The target is a KH domain from human Far upstream element-binding protein 1, a protein that binds single-stranded nucleic acids.

Target sequence: NAVQEIMIPASKAGLVIGKGGETIKQLQERAGVKMVMIQDGPQNTGADKPLRITGDPYKVQQAKEMV

The starting design, an 82-residue minibinder: SLIKLLKEVVKKKKKEEPEWDADVIAETEKDVIDVIMNYFGLEDEEDYEKDSPKYDIMRDIFIEVLFNNDDEEIEELLKELQ

Predicted starting complex, target first:
């Protein structure tokens, strides 16, 4: 598996997650990857949060483009 | 205060789960919204159901607490809710 992280700003978070997590669940299913949002580490005002994408290298690349 | 309660919900979840999958995100969003609705006595109000404009404001509060955690922004969103 490949592991890549993309940074998600607050301005996109609502869209990426979707109501009740429905959008992020659909993204995982359609791309065939696992997505988790990382909460530990340095925090600051306006800080982007890492979305960690794990899966087959090709599928991870496709998932990054869908976010 | 309500803002302190909201911050504690998110802070506790971050401490318990440093990596949030879709289920943890959804659970935390629900917990935040439940606290807001309980504080204002709104658990059965139709205007606050999923897909309502008021529900969207509560989601915005969740995102604000999670990402920026800015008291002024949270307070402004709470005022819009009422």

The site on the target spans a helical surface (A10, A13, G14, I17, I24 and K25), a glycine-rich loop from G18 to G21 that carries K19, and a strand from M35 to I38. Beyond that strand lie a longer loop, Q39 to G46, and the strand residues K49 and R52. All structures and binding outcomes here are predictions, with no measured affinities behind them.

Every swap is in the binder, and each variant is built on and compared with the incumbent, the best design so far.

The first variant combines E17N, E19S, W20V and R59Q, and it ranks lower. The binder's loop residue E19 lies against target V36 and I38 and forms a salt bridge with R52, nearly all of which the short, neutral serine gives up. Binder positions 20 and 59 keep their contacts, and 17 has little to lose. E19S is therefore the likeliest culprit, although binder P18 also loses its backbone hydrogen bond to target Q39.

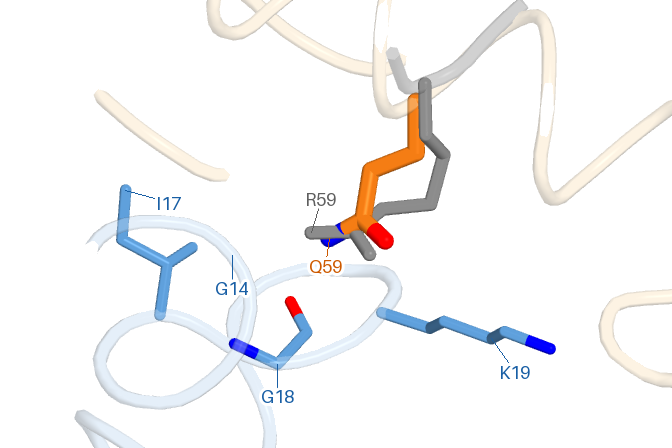
R59Q beside target G14, I17, G18 and K19, with the old side chain in gray, the new one in orange and target residues in blue. The close-ups each come from a single predicted structure, whose polar contacts are dashed; the description keeps to bonds found in a majority of the models.

D60E, in helix 3, leaves predicted binding about the same. Glutamate carries the same charge slightly farther out, but neither side chain settles against the target. The starting design remains the incumbent.

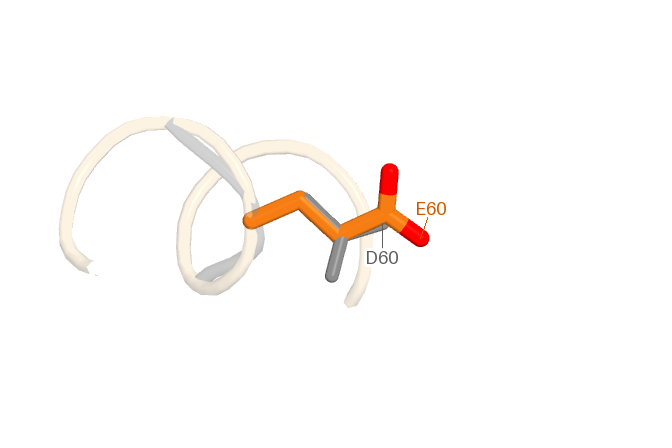
D60E, with no target residue near enough to draw.

Together, K11E, I25F, N38K and R59F are predicted to improve binding. In helix 2, phenylalanine 25 keeps the isoleucine's contact with target I17 and also reaches M37, plausibly covering more of this hydrophobic patch. In helix 3, position 59 trades a hydrogen bond to the backbone of target G18 for packing across G14, G18 and K19. Binder E11 gains a hydrogen bond to target N44, while position 38 stays off the interface. No single swap can take the credit, and all four carry forward.

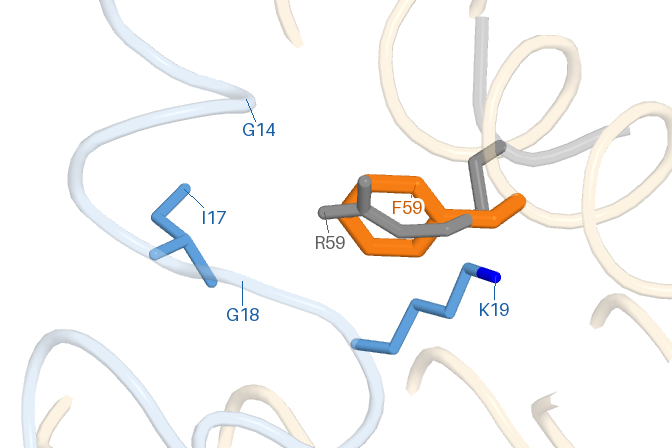
R59F with target G14, I17, G18 and K19.

With K14L, W20L, I63H and F67Y, the predicted effect is strongly negative. Leucine 14 loses the lysine's hydrogen bonds to target Q43 and N44, and tyrosine 67 loses touch with target M37, whereas leucine 20 preserves the backbone pairing there. Histidine 63 gains hydrogen bonds to the backbone of target A10 and G14, but it puts a polar ring where isoleucine sat against the helix. Burying that ring or the tyrosine hydroxyl may be costly, though the four effects cannot be separated.

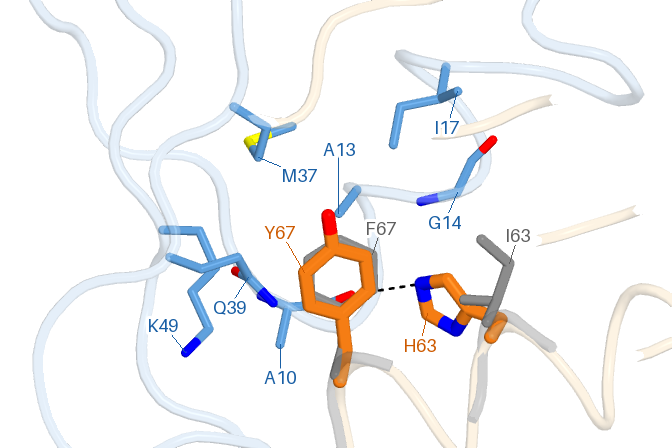
F67Y and I63H among target A10, A13, G14, I17, M37 and K49.

The helix 1 pair L2I and L5E ranks level with the incumbent and is not kept. Neither position has a lasting contact with the target before or after, which may be why even a new charge goes unnoticed.

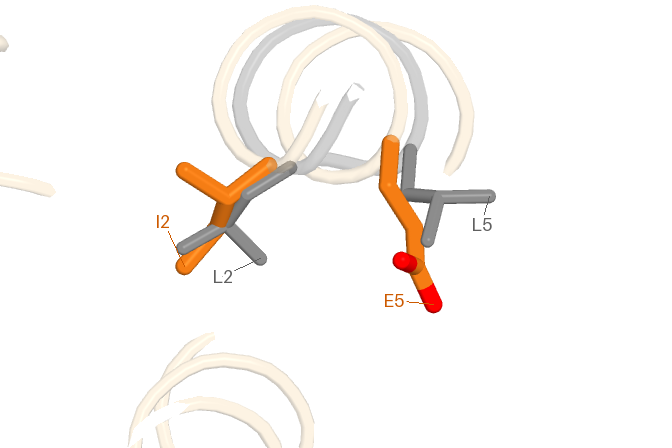
L2I and L5E, with no target residue within drawing range.

E46K reverses a charge in a binder loop, and the predicted effect is neutral. Neither glutamate nor lysine engages the target here. A few contacts shift around target Q43 and N44, and the incumbent stays.

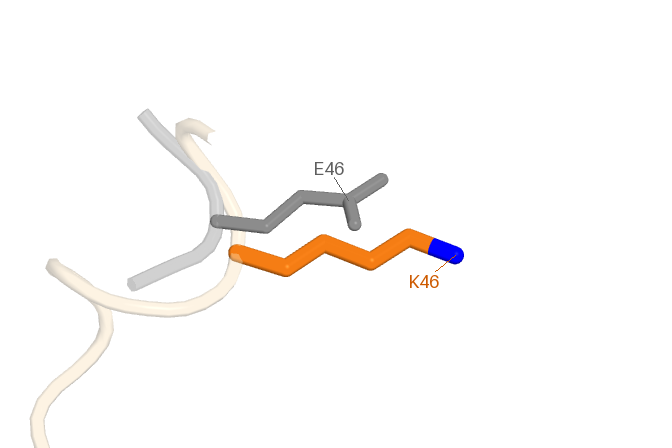
E46K, with no target residue close enough to show.

E11K and F59R restore two starting residues, with little change in predicted binding. Position 11 loses its hydrogen bond to target N44, while arginine 59 bonds to the backbone of target G14 and G18 and lies along G18 and K19. The incumbent stands, but the tie is informative: the earlier gain seems to rest on I25F or N38K, and of those positions only 25 contacts the target.

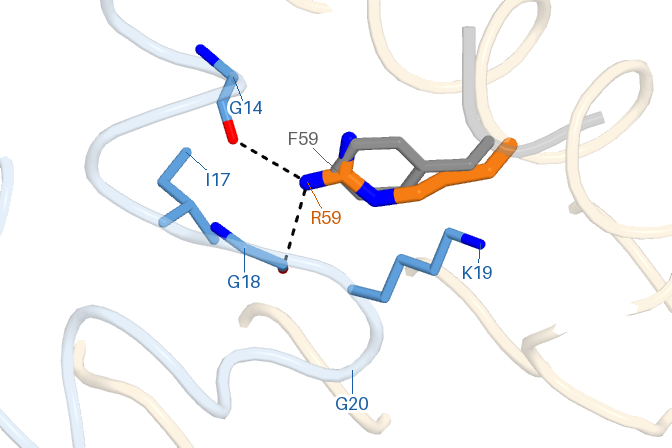
F59R near target G14, I17, G18, K19 and G20.

A variant carrying K50Y and F59N also ranks about the same. The loop tyrosine keeps the lysine's contacts with target K19, adds a hydrogen bond to that residue's backbone and reaches target E22. Meanwhile, the smaller asparagine 59 retains target K19 but lets go of G14 and G18. Gain and loss may cancel, or both may be minor. Neither swap is kept.

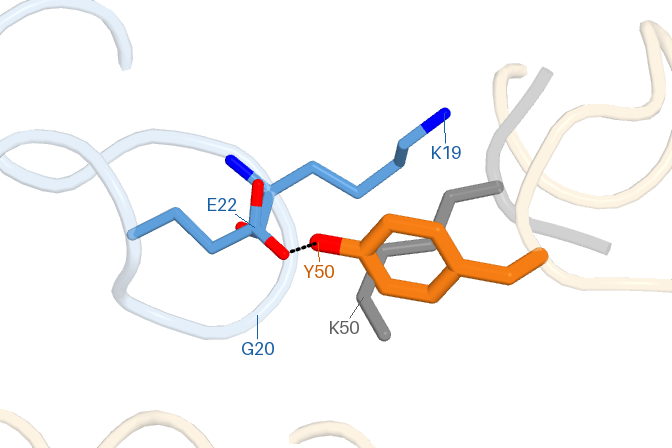
K50Y next to target K19, G20 and E22.

The combination of P18G, F25M, D56Q and F59S is predicted to impair binding severely. Much of the binder's hold on target K19 weakens: the salt bridge from position 56 becomes a hydrogen bond, serine 59 hardly reaches the lysine, and binder E29 no longer rests against it. Methionine 25 still meets target I17 and M37 and adds I24. The binder's new glycine keeps the backbone bond to target Q39, but may loosen a loop that proline held rigid. Any of these changes could contribute.

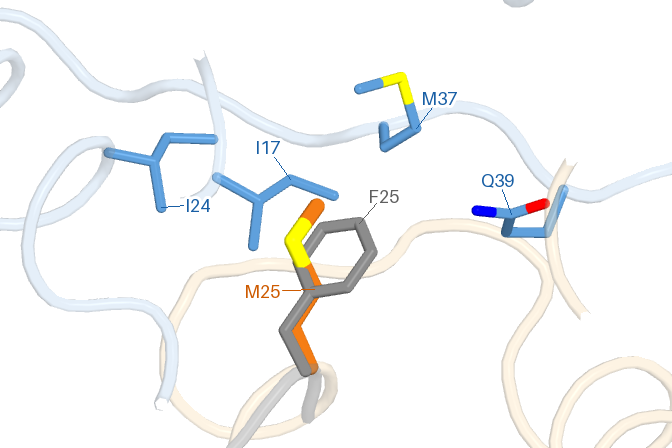
F25M with target I17, I24, M37 and Q39.

On its own, F59Y makes no clear difference to the ranking. Tyrosine covers target G14, G18 and K19 as phenylalanine does, and adds hydrogen bonds to the backbone of both glycines. Such bonds replace ones to water, so they may bring little net benefit. Phenylalanine stays.

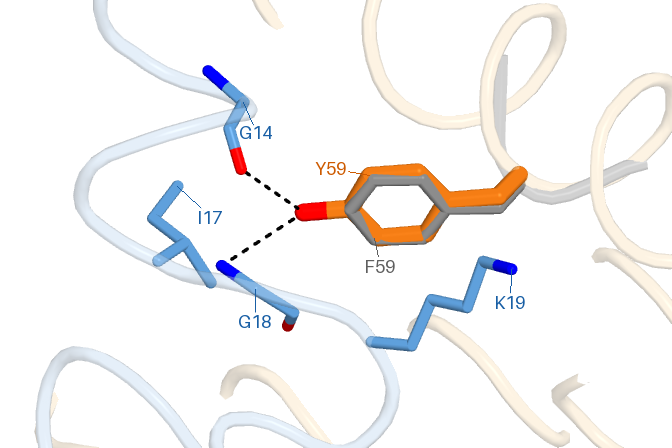
F59Y alongside target G14, I17, G18 and K19.

For F67N with N68Q, at the end of helix 3, the predicted effect is negligible. Phenylalanine 67 nestles against target A13, I17, M37 and K49, and asparagine exchanges all that for contact with target A10, including a hydrogen bond to its backbone. Position 68 only grazes the target either way. The contacts do not explain why losing so much packing costs so little, and the incumbent is unchanged.

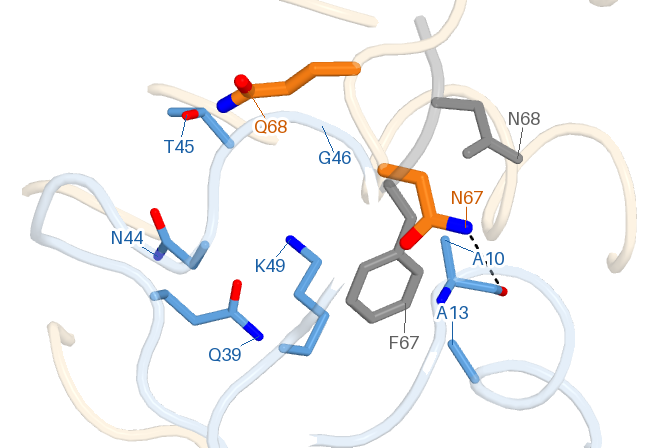
F67N and N68Q near target A10, A13, N44, T45, G46 and K49.

K14I, in helix 1, ranks slightly higher. Isoleucine keeps the lysine's packing against target Q39 and Q43 and gives up its hydrogen bonds to Q43 and N44. It also removes a positive charge close to target K49, and relief of that repulsion may just outweigh the lost bonds. This variant becomes the incumbent.

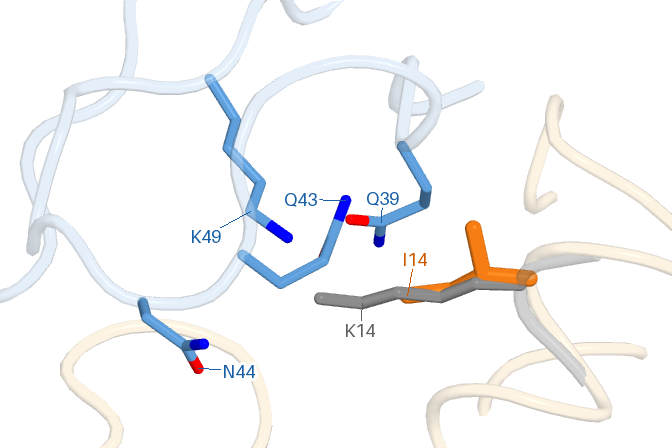
K14I with target Q39, Q43, N44 and K49.

Predicted binding holds steady with E29D and N68G. In helix 2, the shorter aspartate still accepts a hydrogen bond from the backbone of target G20, but no longer lies against K19. Glycine 68 only brushes the target, while its neighbor N69 gains contact with target T45 and G46. The pair is not carried forward.

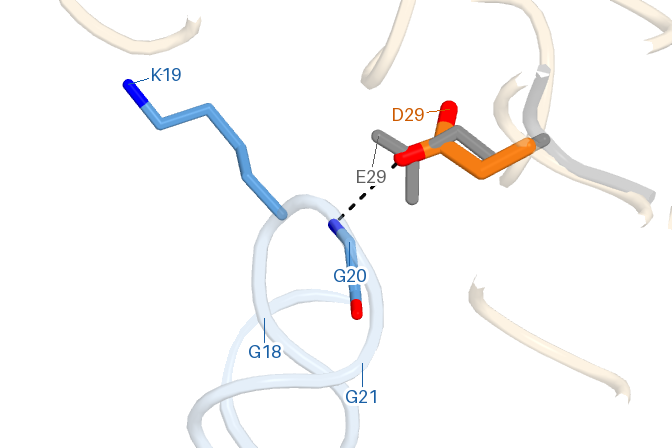
E29D beside the target loop of G18, K19, G20 and G21.

The set I14K, K54A, F59R and K79E has a negative predicted effect. Lysine 14 regains a hydrogen bond to target N44 but brings its charge back beside target K49. Arginine 59 again bonds to the backbone of target G14 and G18, and positions 54 and 79 make no stable contact. Since F59R was tolerated in an earlier pair and K14I helped slightly, renewed repulsion is a reasonable suspect, though perhaps not the whole story.

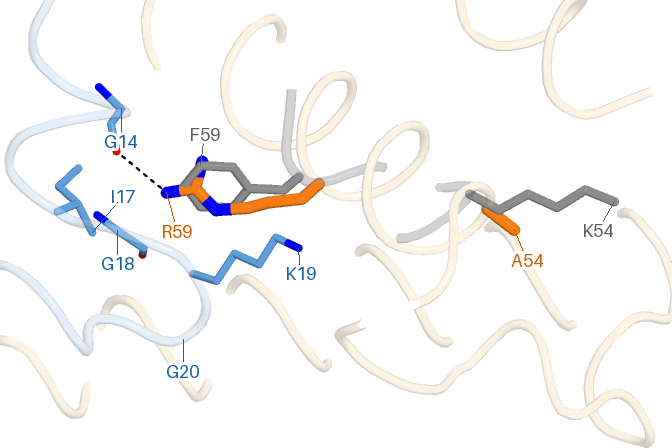
F59R and K54A, shown with target G14, I17, G18, K19 and G20.

Y55Q, in helix 3, ranks about even with the incumbent. The tyrosine leans on target K19, which glutamine scarcely reaches. Binder D56 picks up packing against the same lysine and may compensate. Tyrosine is retained.

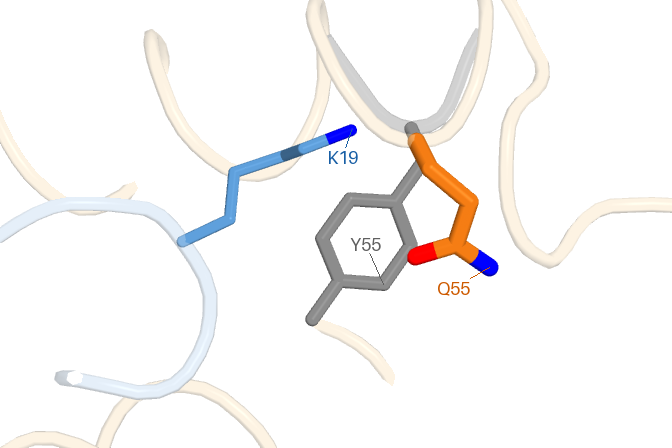
Y55Q next to target K19.

Pairing N68G with E73K is predicted to improve binding. Glycine 68, like the asparagine before it, only skims the target, but binder N69 now rests on target T45 and hydrogen bonds to its backbone, and binder K7 meets target N44. Glycine may allow a backbone shape that fits this loop better. Position 73, in helix 4, has no persistent target contact with either charge. Still, N68G brought no gain alongside E29D, so either that swap masked a benefit or E73K matters in a way the contacts do not show. Both N68G and E73K are kept.

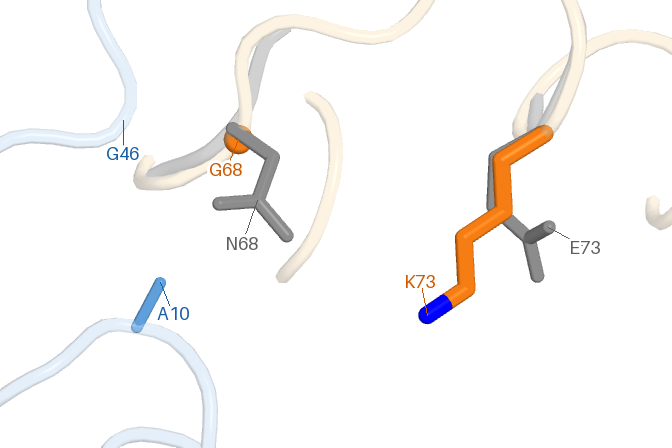
N68G and E73K, shown with target A10 and G46.

This variant is the best design overall. It carries K11E, K14I, I25F, N38K, R59F, N68G and E73K, ranks far higher than the start, and has a confidently predicted interface.

Final sequence: SLIKLLKEVVEKKIKEEPEWDADVFAETEKDVIDVIMKYFGLEDEEDYEKDSPKYDIMFDIFIEVLFGNDDEKIEELLKELQ

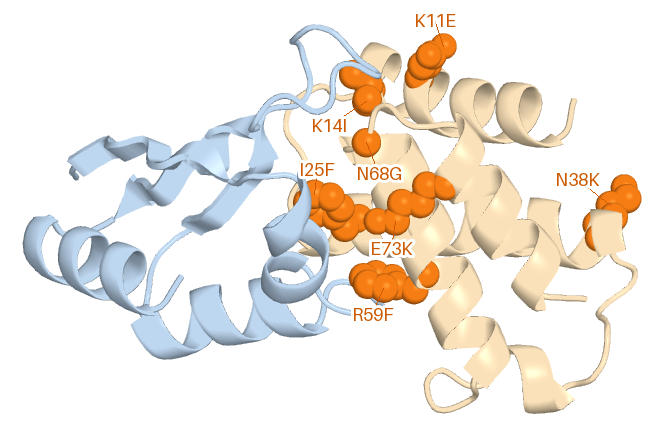
The whole final complex, with the target in pale blue, the binder in pale orange and side chains that differ from the start as orange spheres.

So what does this target want? Along its strand, the predictions favor a binder loop in which P18 and W20 pair backbone to backbone with target Q39 and M37, and an acidic residue at 19 meets target R52. Over the hydrophobic patch of target I17 and M37, they favor phenylalanine at binder position 25, the likeliest source of an early gain. Around the target's K19 and G20, the best design places acidic side chains at 29 and 56 and a ring at 59, although tyrosine scores alike there, as do arginine and asparagine in paired swaps.

Near target K49, the predictions slightly prefer isoleucine to lysine at binder position 14, and they favor glycine at 68 when it comes with lysine at 73. Binder I63 and F67 cover the target's helical surface, though the ring at 67 appears replaceable.

The changes to avoid are less certain, because each comes from a variant with several swaps: shrinking binder E19 to serine, stripping the partners of target K19 while replacing binder P18 and F25, and placing polar rings at 63 and 67 together. Extra hydrogen bonds alone are no reliable route to better predicted binding.